# Fitting a minibinder to mussel cystatin-A/B

Let's begin with a proline. Its rigid ring sits between a leucine and a histidine on our target, cystatin-A/B from Mytilus galloprovincialis. Together with a stretch of strand and a small loop, these residues make up much of the site for our binder, a three-helix protein of 70 residues.

Here is the target: MMCGGLGNIVDADDDVKVLVEQVRRHLLTGAVNEKTGKNYGKLAALKYGTQVVAGTNYFVKVKSDDGSILHLRIYQPLPHTNQPAELHSVQENKSEEETLTYF

And here is the starting binder: SLEEPIFEYYLRKFNSGRATSADRLALGNIGVEAEPPPGASPEERRRFYRERARALARAHAEAYERERAQ

Computed backbone of the complex, before any changes:
Amino acid sequence: MMCGGLGNIVDADDDVKVLVEQVRRHLLTGAVNEKTGKNYGKLAALKYGTQVVAGTNYFVKVKSDDGSILHLRIYQPLPHTNQPAELHSVQENKSEEETLTYF
Amino acid sequence: SLEEPIFEYYLRKFNSGRATSADRLALGNIGVEAEPPPGASPEERRRFYRERARALARAHAEAYERERAQ
Repeated sequence: MMCGGLGNIVDADDDVKVLVEQVRRHLLTGAVNEKTGKNYGKLAALKYGTQVVAGTNYFVKVKSDDGSILHLRIYQPLPHTNQPAELHSVQENKSEEETLTYF
Repeated sequence: SLEEPIFEYYLRKFNSGRATSADRLALGNIGVEAEPPPGASPEERRRFYRERARALARAHAEAYERERAQ
């Protein structure tokens, strides 16, 4: 397995929206605000890509209700462990047109 | 080994028809087809999904070893 860039980037589907909402409900908004020092509200998933690691990294483009665009890296531990997803990184000040990249 | 429990998870998921768009993206990311050919027999589909579950499990296990070696 080679560590490379993201594969195809696609529109967010229901599965990713649920993942983002689950992370949001477990204080994603709080975790995002803690990592950024900002007070973002509801986050809507727009697009995402994945990366195979010792789990799955989801790179998700989200839009806050104030119109801000963020890129999130959400790590889902290996599936057989039944562990919850974790917010690992946030990139702020993204444009809606900007392509998701590995980070 | 780490590969086997991951393989069993994906095999069970795929055999029950619960593959997600993220699973298909992950398969594409490791360079394999995500869907069996049109007209595949039930046996061919089962073999296809077993092979895909194995490939994805191996990719996760290899990523783990690579990260640990760094």

Nobody has measured binding here; every structure and outcome is a computed prediction.

The binder's first helix lies against that proline, target P79, and its neighbors L78 and H80. The second helix crosses target strand residues Y48 and T50, and the third meets the target loop that runs on from V52 to G55. We compare each mutant with the best design so far, the incumbent. Replacements are always in the binder.

## H60M

We start in the third helix, where binder H60 rests against target V52, G55 and L78 and hydrogen-bonds to the backbone of V53 and G55. With H60M, the predicted association with the target improves. Methionine keeps G55 and L78 and gives up the hydrogen bonds, while binder L25 gains target T50 and binder I30 gains target V52. A flexible, nonpolar chain may settle here more easily than a polar ring. This becomes the incumbent.

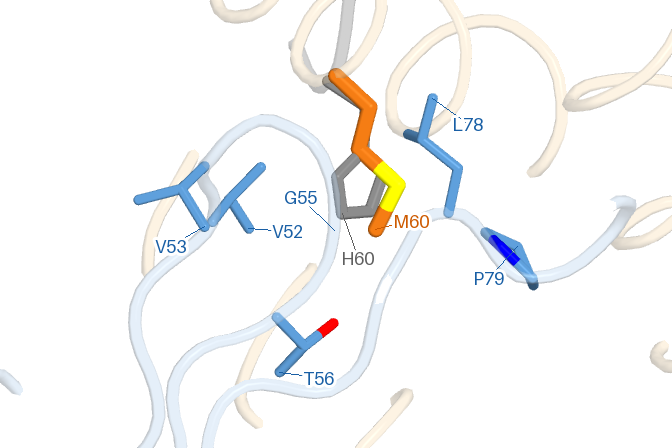
H60M near target V52, G55 and L78, with the old side chain gray, the new one orange and target residues blue. In every panel, a dashed line is a polar contact in that particular model; the text goes by what most predictions agree on, which may be fewer bonds.

## L2I

Binder L2, at the start of the first helix, leans on target L78. Introduced into this binder, L2I is a neutral change for predicted binding. Isoleucine contacts target H80 instead, and binder Y64 picks up L78. One contact seems to compensate for another, and the incumbent stays.

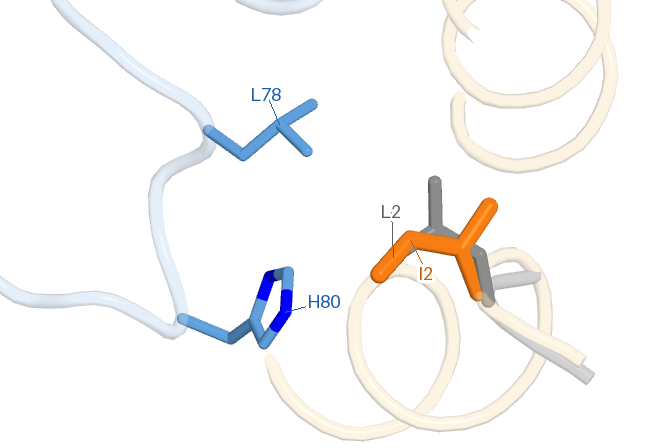
L2I beside target L78 and H80.

## I6Q

One turn along, binder I6 sits against target H80. In the presence of I6Q, modelled binding appears greatly diminished. The mutant cannot be placed reliably on the target, so we have no new contacts to read. Perhaps this face of the helix needs to stay nonpolar. We keep I6.

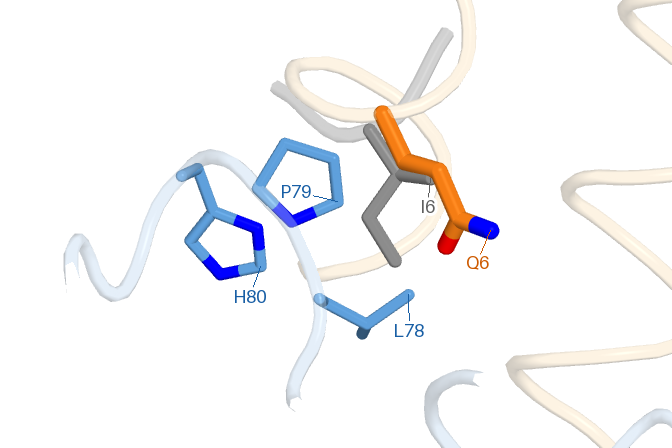
I6Q with target L78, P79 and H80.

## M60S

Now take binder M60, which touches target G55 and L78, and shorten it to serine. With M60S, the predicted association deteriorates sharply, and no dependable arrangement of the complex emerges. A small, polar side chain probably leaves empty the space that methionine fills. M60 stays.

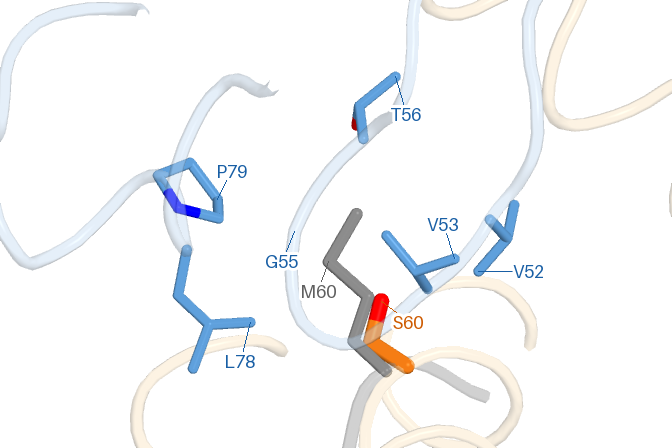
M60S among target V52, G55 and L78.

## N29Q

Binder N29, in the second helix, hydrogen-bonds to both the backbone and side chain of target T50. Lengthening it through N29Q is neutral for computed binding. Glutamine moves along the strand, lying against target Q51 and V52 and bonding to the V52 backbone. That looks like an even trade, and the incumbent keeps N29.

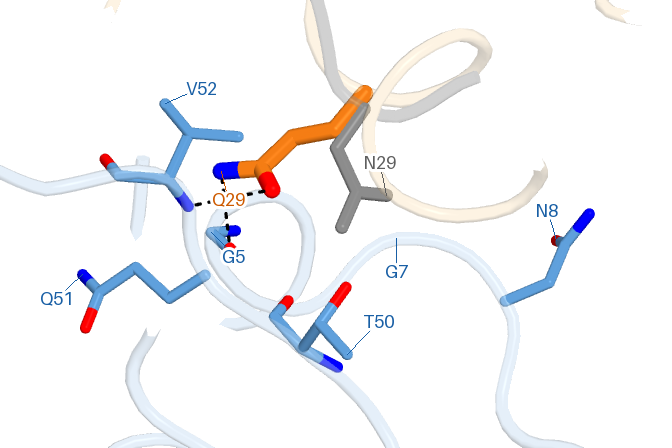
N29Q along target T50, Q51 and V52.

## L2W/Y10W

Next come two tryptophans in the first helix, where binder L2 contacts target L78 and binder Y10 contacts target P79. In the presence of L2W/Y10W, predicted binding appears diminished. W10 still meets P79, but W2 only grazes target H80. Binder Y9 gains H80, and binder L25 shifts from target T50 to G49. Losing the leucine's hold on L78 may matter, though we cannot separate the two replacements. Neither goes forward.

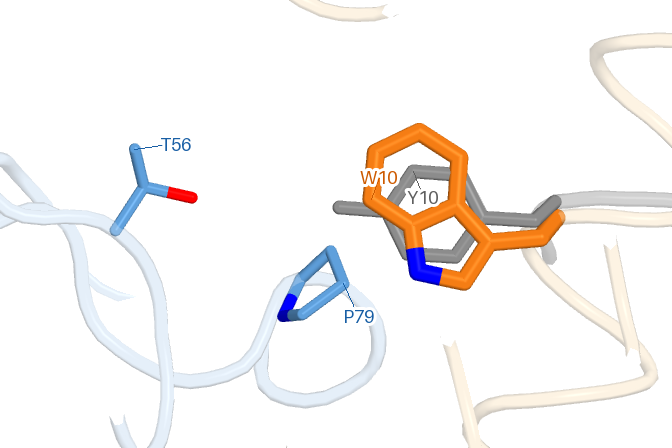
Y10W with target T56 and P79.

## L25E

Binder L25, in the second helix, nestles among target N8, V10, Y48 and T50. With L25E, the modelled association deteriorates severely, and the binder's placement becomes uncertain. The likely cost is drawing a negative charge out of water and pressing it against a valine and an aromatic ring. We retain leucine.

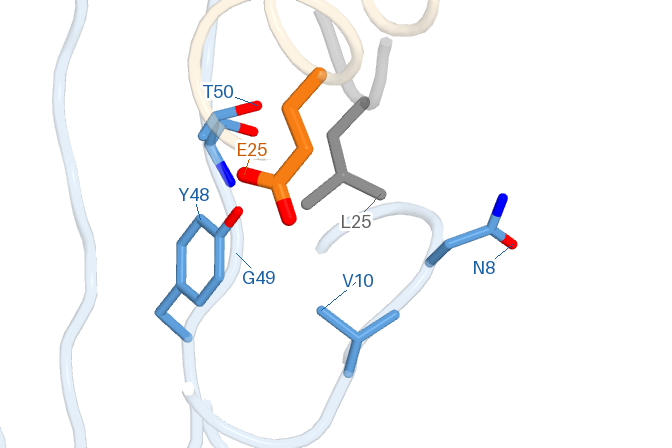
L25E laid onto the earlier design's pose, near target V10, Y48 and T50.

## Y9F/M60F

Binder Y9, in the first helix, rests on target P79, and binder M60 on target G55 and L78. Introduced together, Y9F/M60F is a setback for predicted binding. Both phenylalanines preserve those contacts. F60 also reaches target V52, which binder I30 loses, while binder S21 settles against target D13 and binder E67 against target A54. A rigid ring at 60 might crowd the loop, but the contacts give no clear explanation, and neither replacement is tested alone. The incumbent stands.

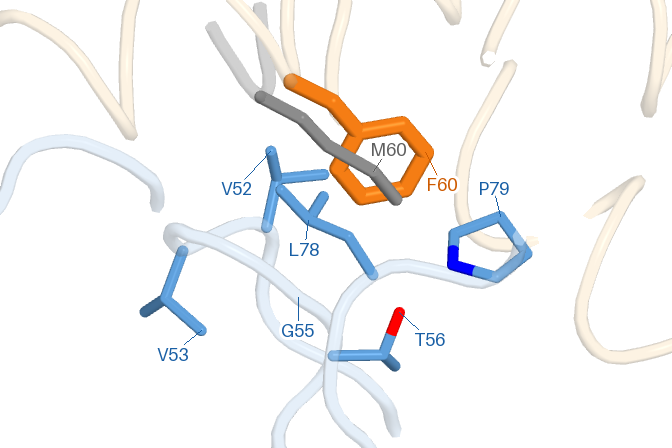
M60F among target V52, G55 and L78.

## L25Y

Back to binder L25 and its target partners N8, V10, Y48 and T50, this time with a tyrosine. In the presence of L25Y, computed binding appears much diminished. Tyrosine retains V10 and Y48 but loses N8 and T50. The ring is plausibly too bulky or too flat to fit as leucine does, so L25 remains.

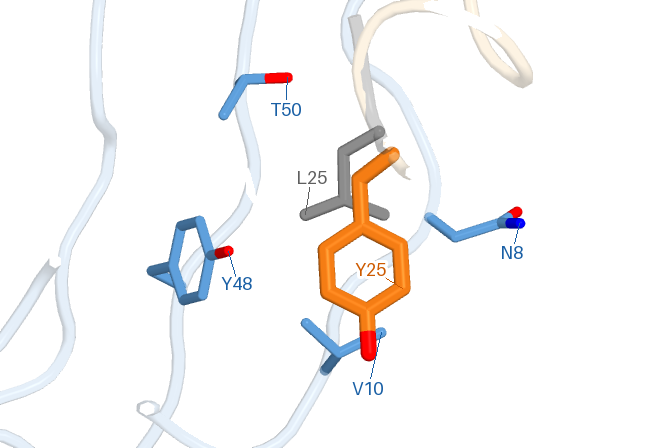
L25Y against target N8, V10, Y48 and T50.

## L25Q

What about glutamine for that same leucine, on the same target patch? With L25Q, the predicted association seems to hold. Glutamine lies against target G7, G49 and T50, hydrogen-bonding to the N8 and T50 backbone and the T50 side chain. Binder S21 gains a bond to target Y48, and binder I30 loses target V52. Hydrogen bonds apparently repay the lost nonpolar contact, without glutamate's charge or tyrosine's bulk. The incumbent is unchanged.

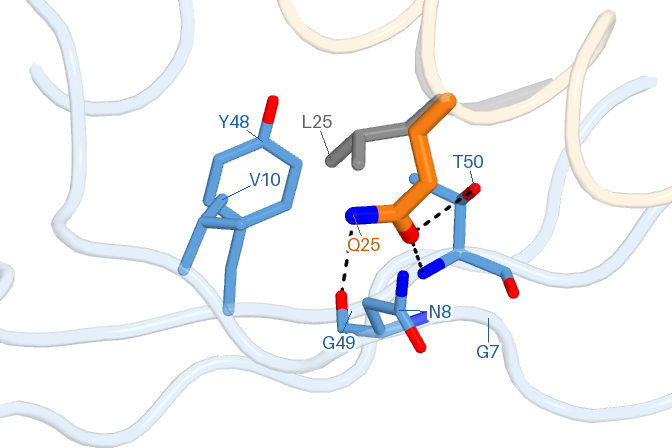
L25Q with target G7, N8, G49 and T50.

## Y9W

We return to binder Y9, whose ring lies on target P79. Introduced into this binder, Y9W is a major setback for predicted binding. The modelled complex is too uncertain to tell us about contacts. Aromatic rings often pair well with proline, but tryptophan's double ring may simply be too large here. We leave it behind.

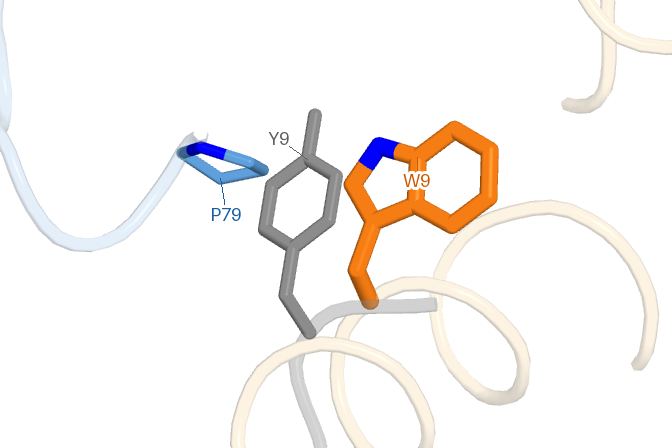
Y9W beside target P79.

## L2T

Now threonine replaces binder L2, the partner of target L78. In the presence of L2T, modelled binding falls steeply, with no trustworthy placement on the target. Isoleucine is tolerated and also branches close to the backbone, so threonine's smaller size or its hydroxyl is the likelier problem. L2 stays.

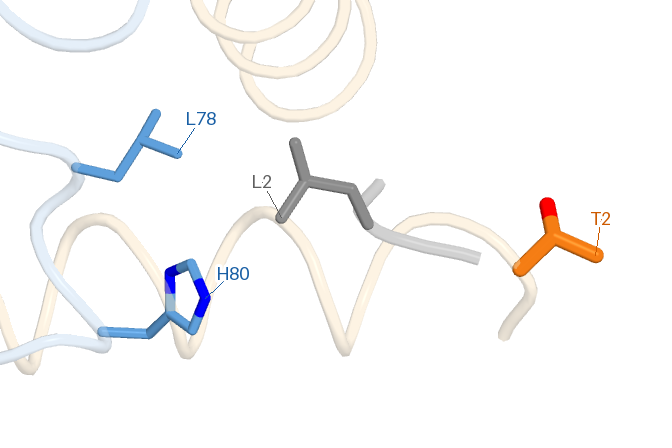
L2T laid onto the earlier design's pose, beside target L78 and H80.

## M60Q

Glutamine has roughly the reach of binder M60, which contacts target G55 and L78. With M60Q, the predicted association deteriorates. Glutamine keeps both partners and adds a hydrogen bond to the G55 backbone, and binder I6 gains target P79. However, binder L25 loses target T50 and binder I30 loses target V52. Taken with histidine and serine, this suggests that the position rewards both length and nonpolar character. We keep methionine.

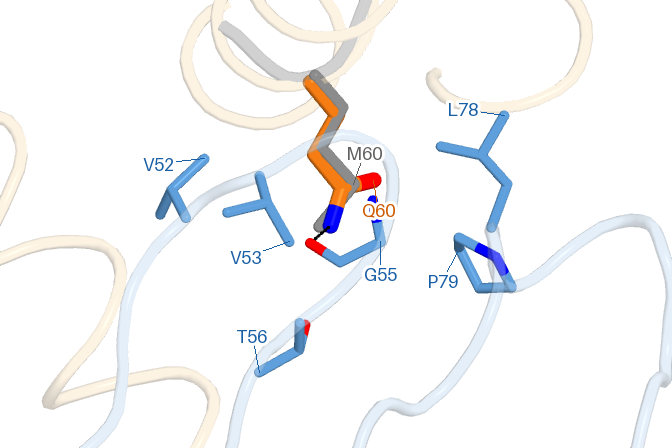
M60Q near target V52, G55 and L78.

## S21A

Binder S21 opens the second helix, hydrogen-bonding to target D13 and, through its own backbone, to target D15. Introduced here, S21A is a neutral change for computed binding. Alanine only brushes target D13 and Y48, and binder L25 loses target T50. The serine's bonds may be worth little because water can stand in for them. The incumbent remains.

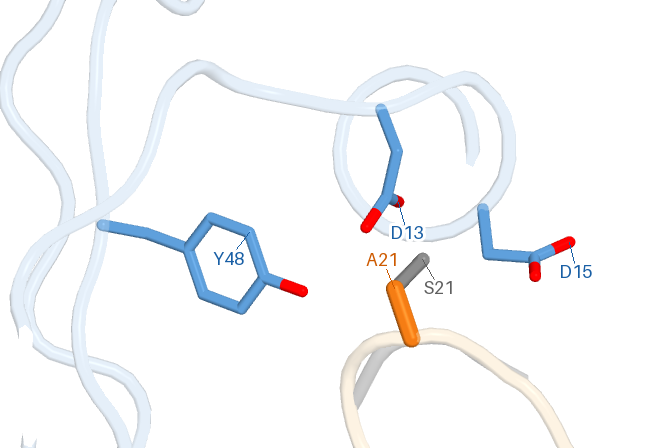
S21A with target D13, D15 and Y48.

## Y9F/A63H

This mutant replaces binder Y9, on target P79, and binder A63, which touches target V53 from the third helix. In the presence of Y9F/A63H, predicted binding appears enhanced. F9 contacts target P79 and H80, while H63 spreads across target V52, V53 and A54 and hydrogen-bonds to the V52 backbone. Binder I6 gains P79, and binder N29 trades its bond to the target T50 side chain for contact with Q51 and a bond to the V52 backbone.

Fuller coverage of the loop is a plausible reason. But Y9F is never tested alone, and neither is A63H, so the credit belongs to the pair. Both enter the incumbent, alongside M60.

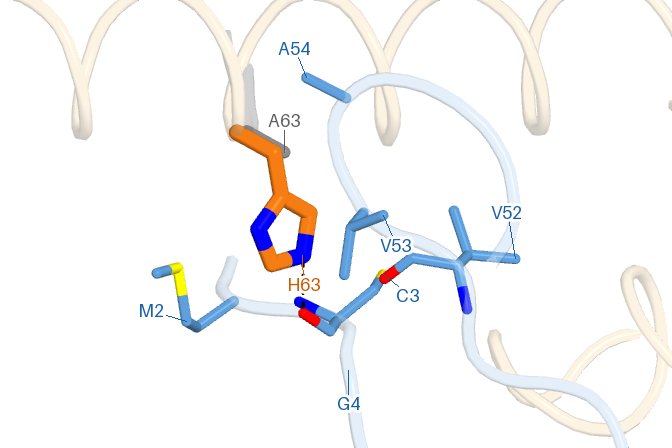
A63H beside target V52, V53 and A54.

## A26N

Binder A26, midway along the second helix, makes only glancing contact with target T50 and V52. With A26N, the predicted association improves. Asparagine hydrogen-bonds to target T50 and T56 and rests against V52. Binder N29 regains the T50 side chain and lets go of target Q51 and V52. The amide seems to fill a gap while offering partners to the threonine hydroxyls. N26 joins the incumbent.

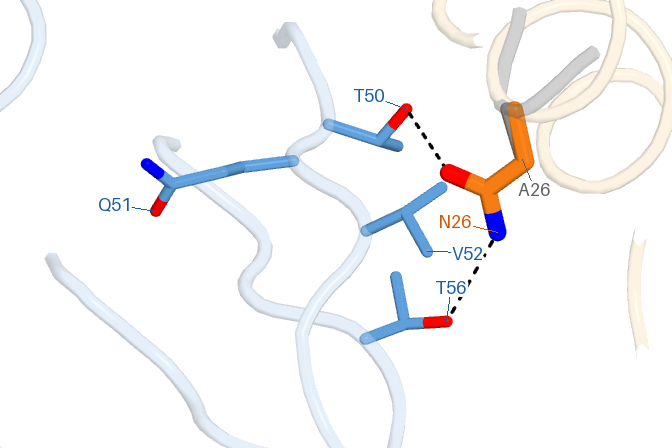
A26N among target T50, V52 and T56.

## S21V

In this incumbent, binder S21 still hydrogen-bonds to target D13. Introduced into this binder, S21V is neutral for predicted binding. Valine loses the bond and merely skims target V10, D13 and Y48. As with alanine, we can infer that little depends on this side chain. Serine stays.

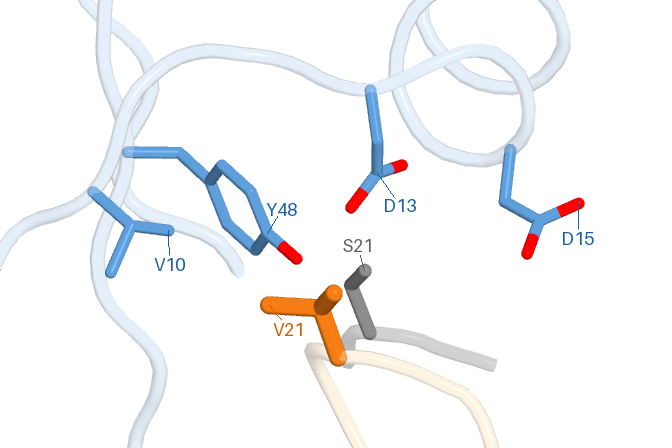
S21V near target V10, D13 and Y48.

## H60M/Y9F/A63H/A26N

Our best design overall carries these four replacements, and it is predicted to bind far better than the starting design, with a confidently modelled interface.

Here is its sequence: SLEEPIFEFYLRKFNSGRATSADRLNLGNIGVEAEPPPGASPEERRRFYRERARALARAMAEHYERERAQ

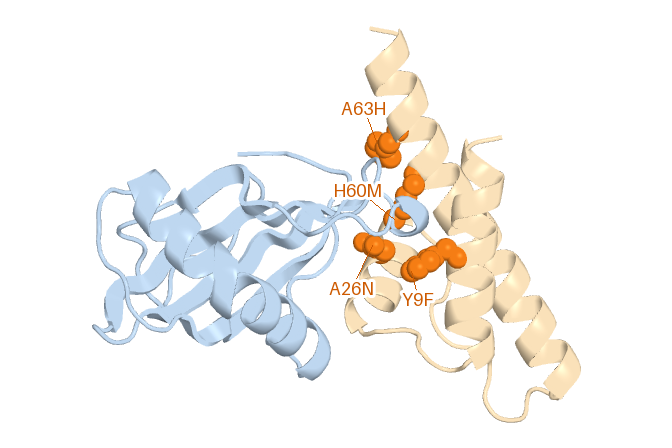
The whole final complex, with the target pale blue, the binder pale orange and side chains that differ from the start as orange spheres.

So what does this target want? Around target L78, P79 and H80, the predictions favor a largely nonpolar helix face: leucine or isoleucine at binder position 2, isoleucine at 6, and single aromatic rings at 9 and 10. They disfavor polar replacements at 2 and 6, tryptophan at 9, and paired tryptophans at 2 and 10.

Along the target strands, they favor uncharged side chains of moderate size. Binder position 25 takes leucine or glutamine, while glutamate and tyrosine fare badly. Asparagine at 26 reaches target T50 and T56, and either asparagine or glutamine serves at 29. Position 21 is permissive, accepting serine, alanine or valine.

At the target loop, the predictions favor a long, flexible, nonpolar methionine at binder position 60, bridging target G55 and L78, and histidine at 63, at least in company with F9. They argue against a short or polar residue at 60, even one that offers the loop a hydrogen bond.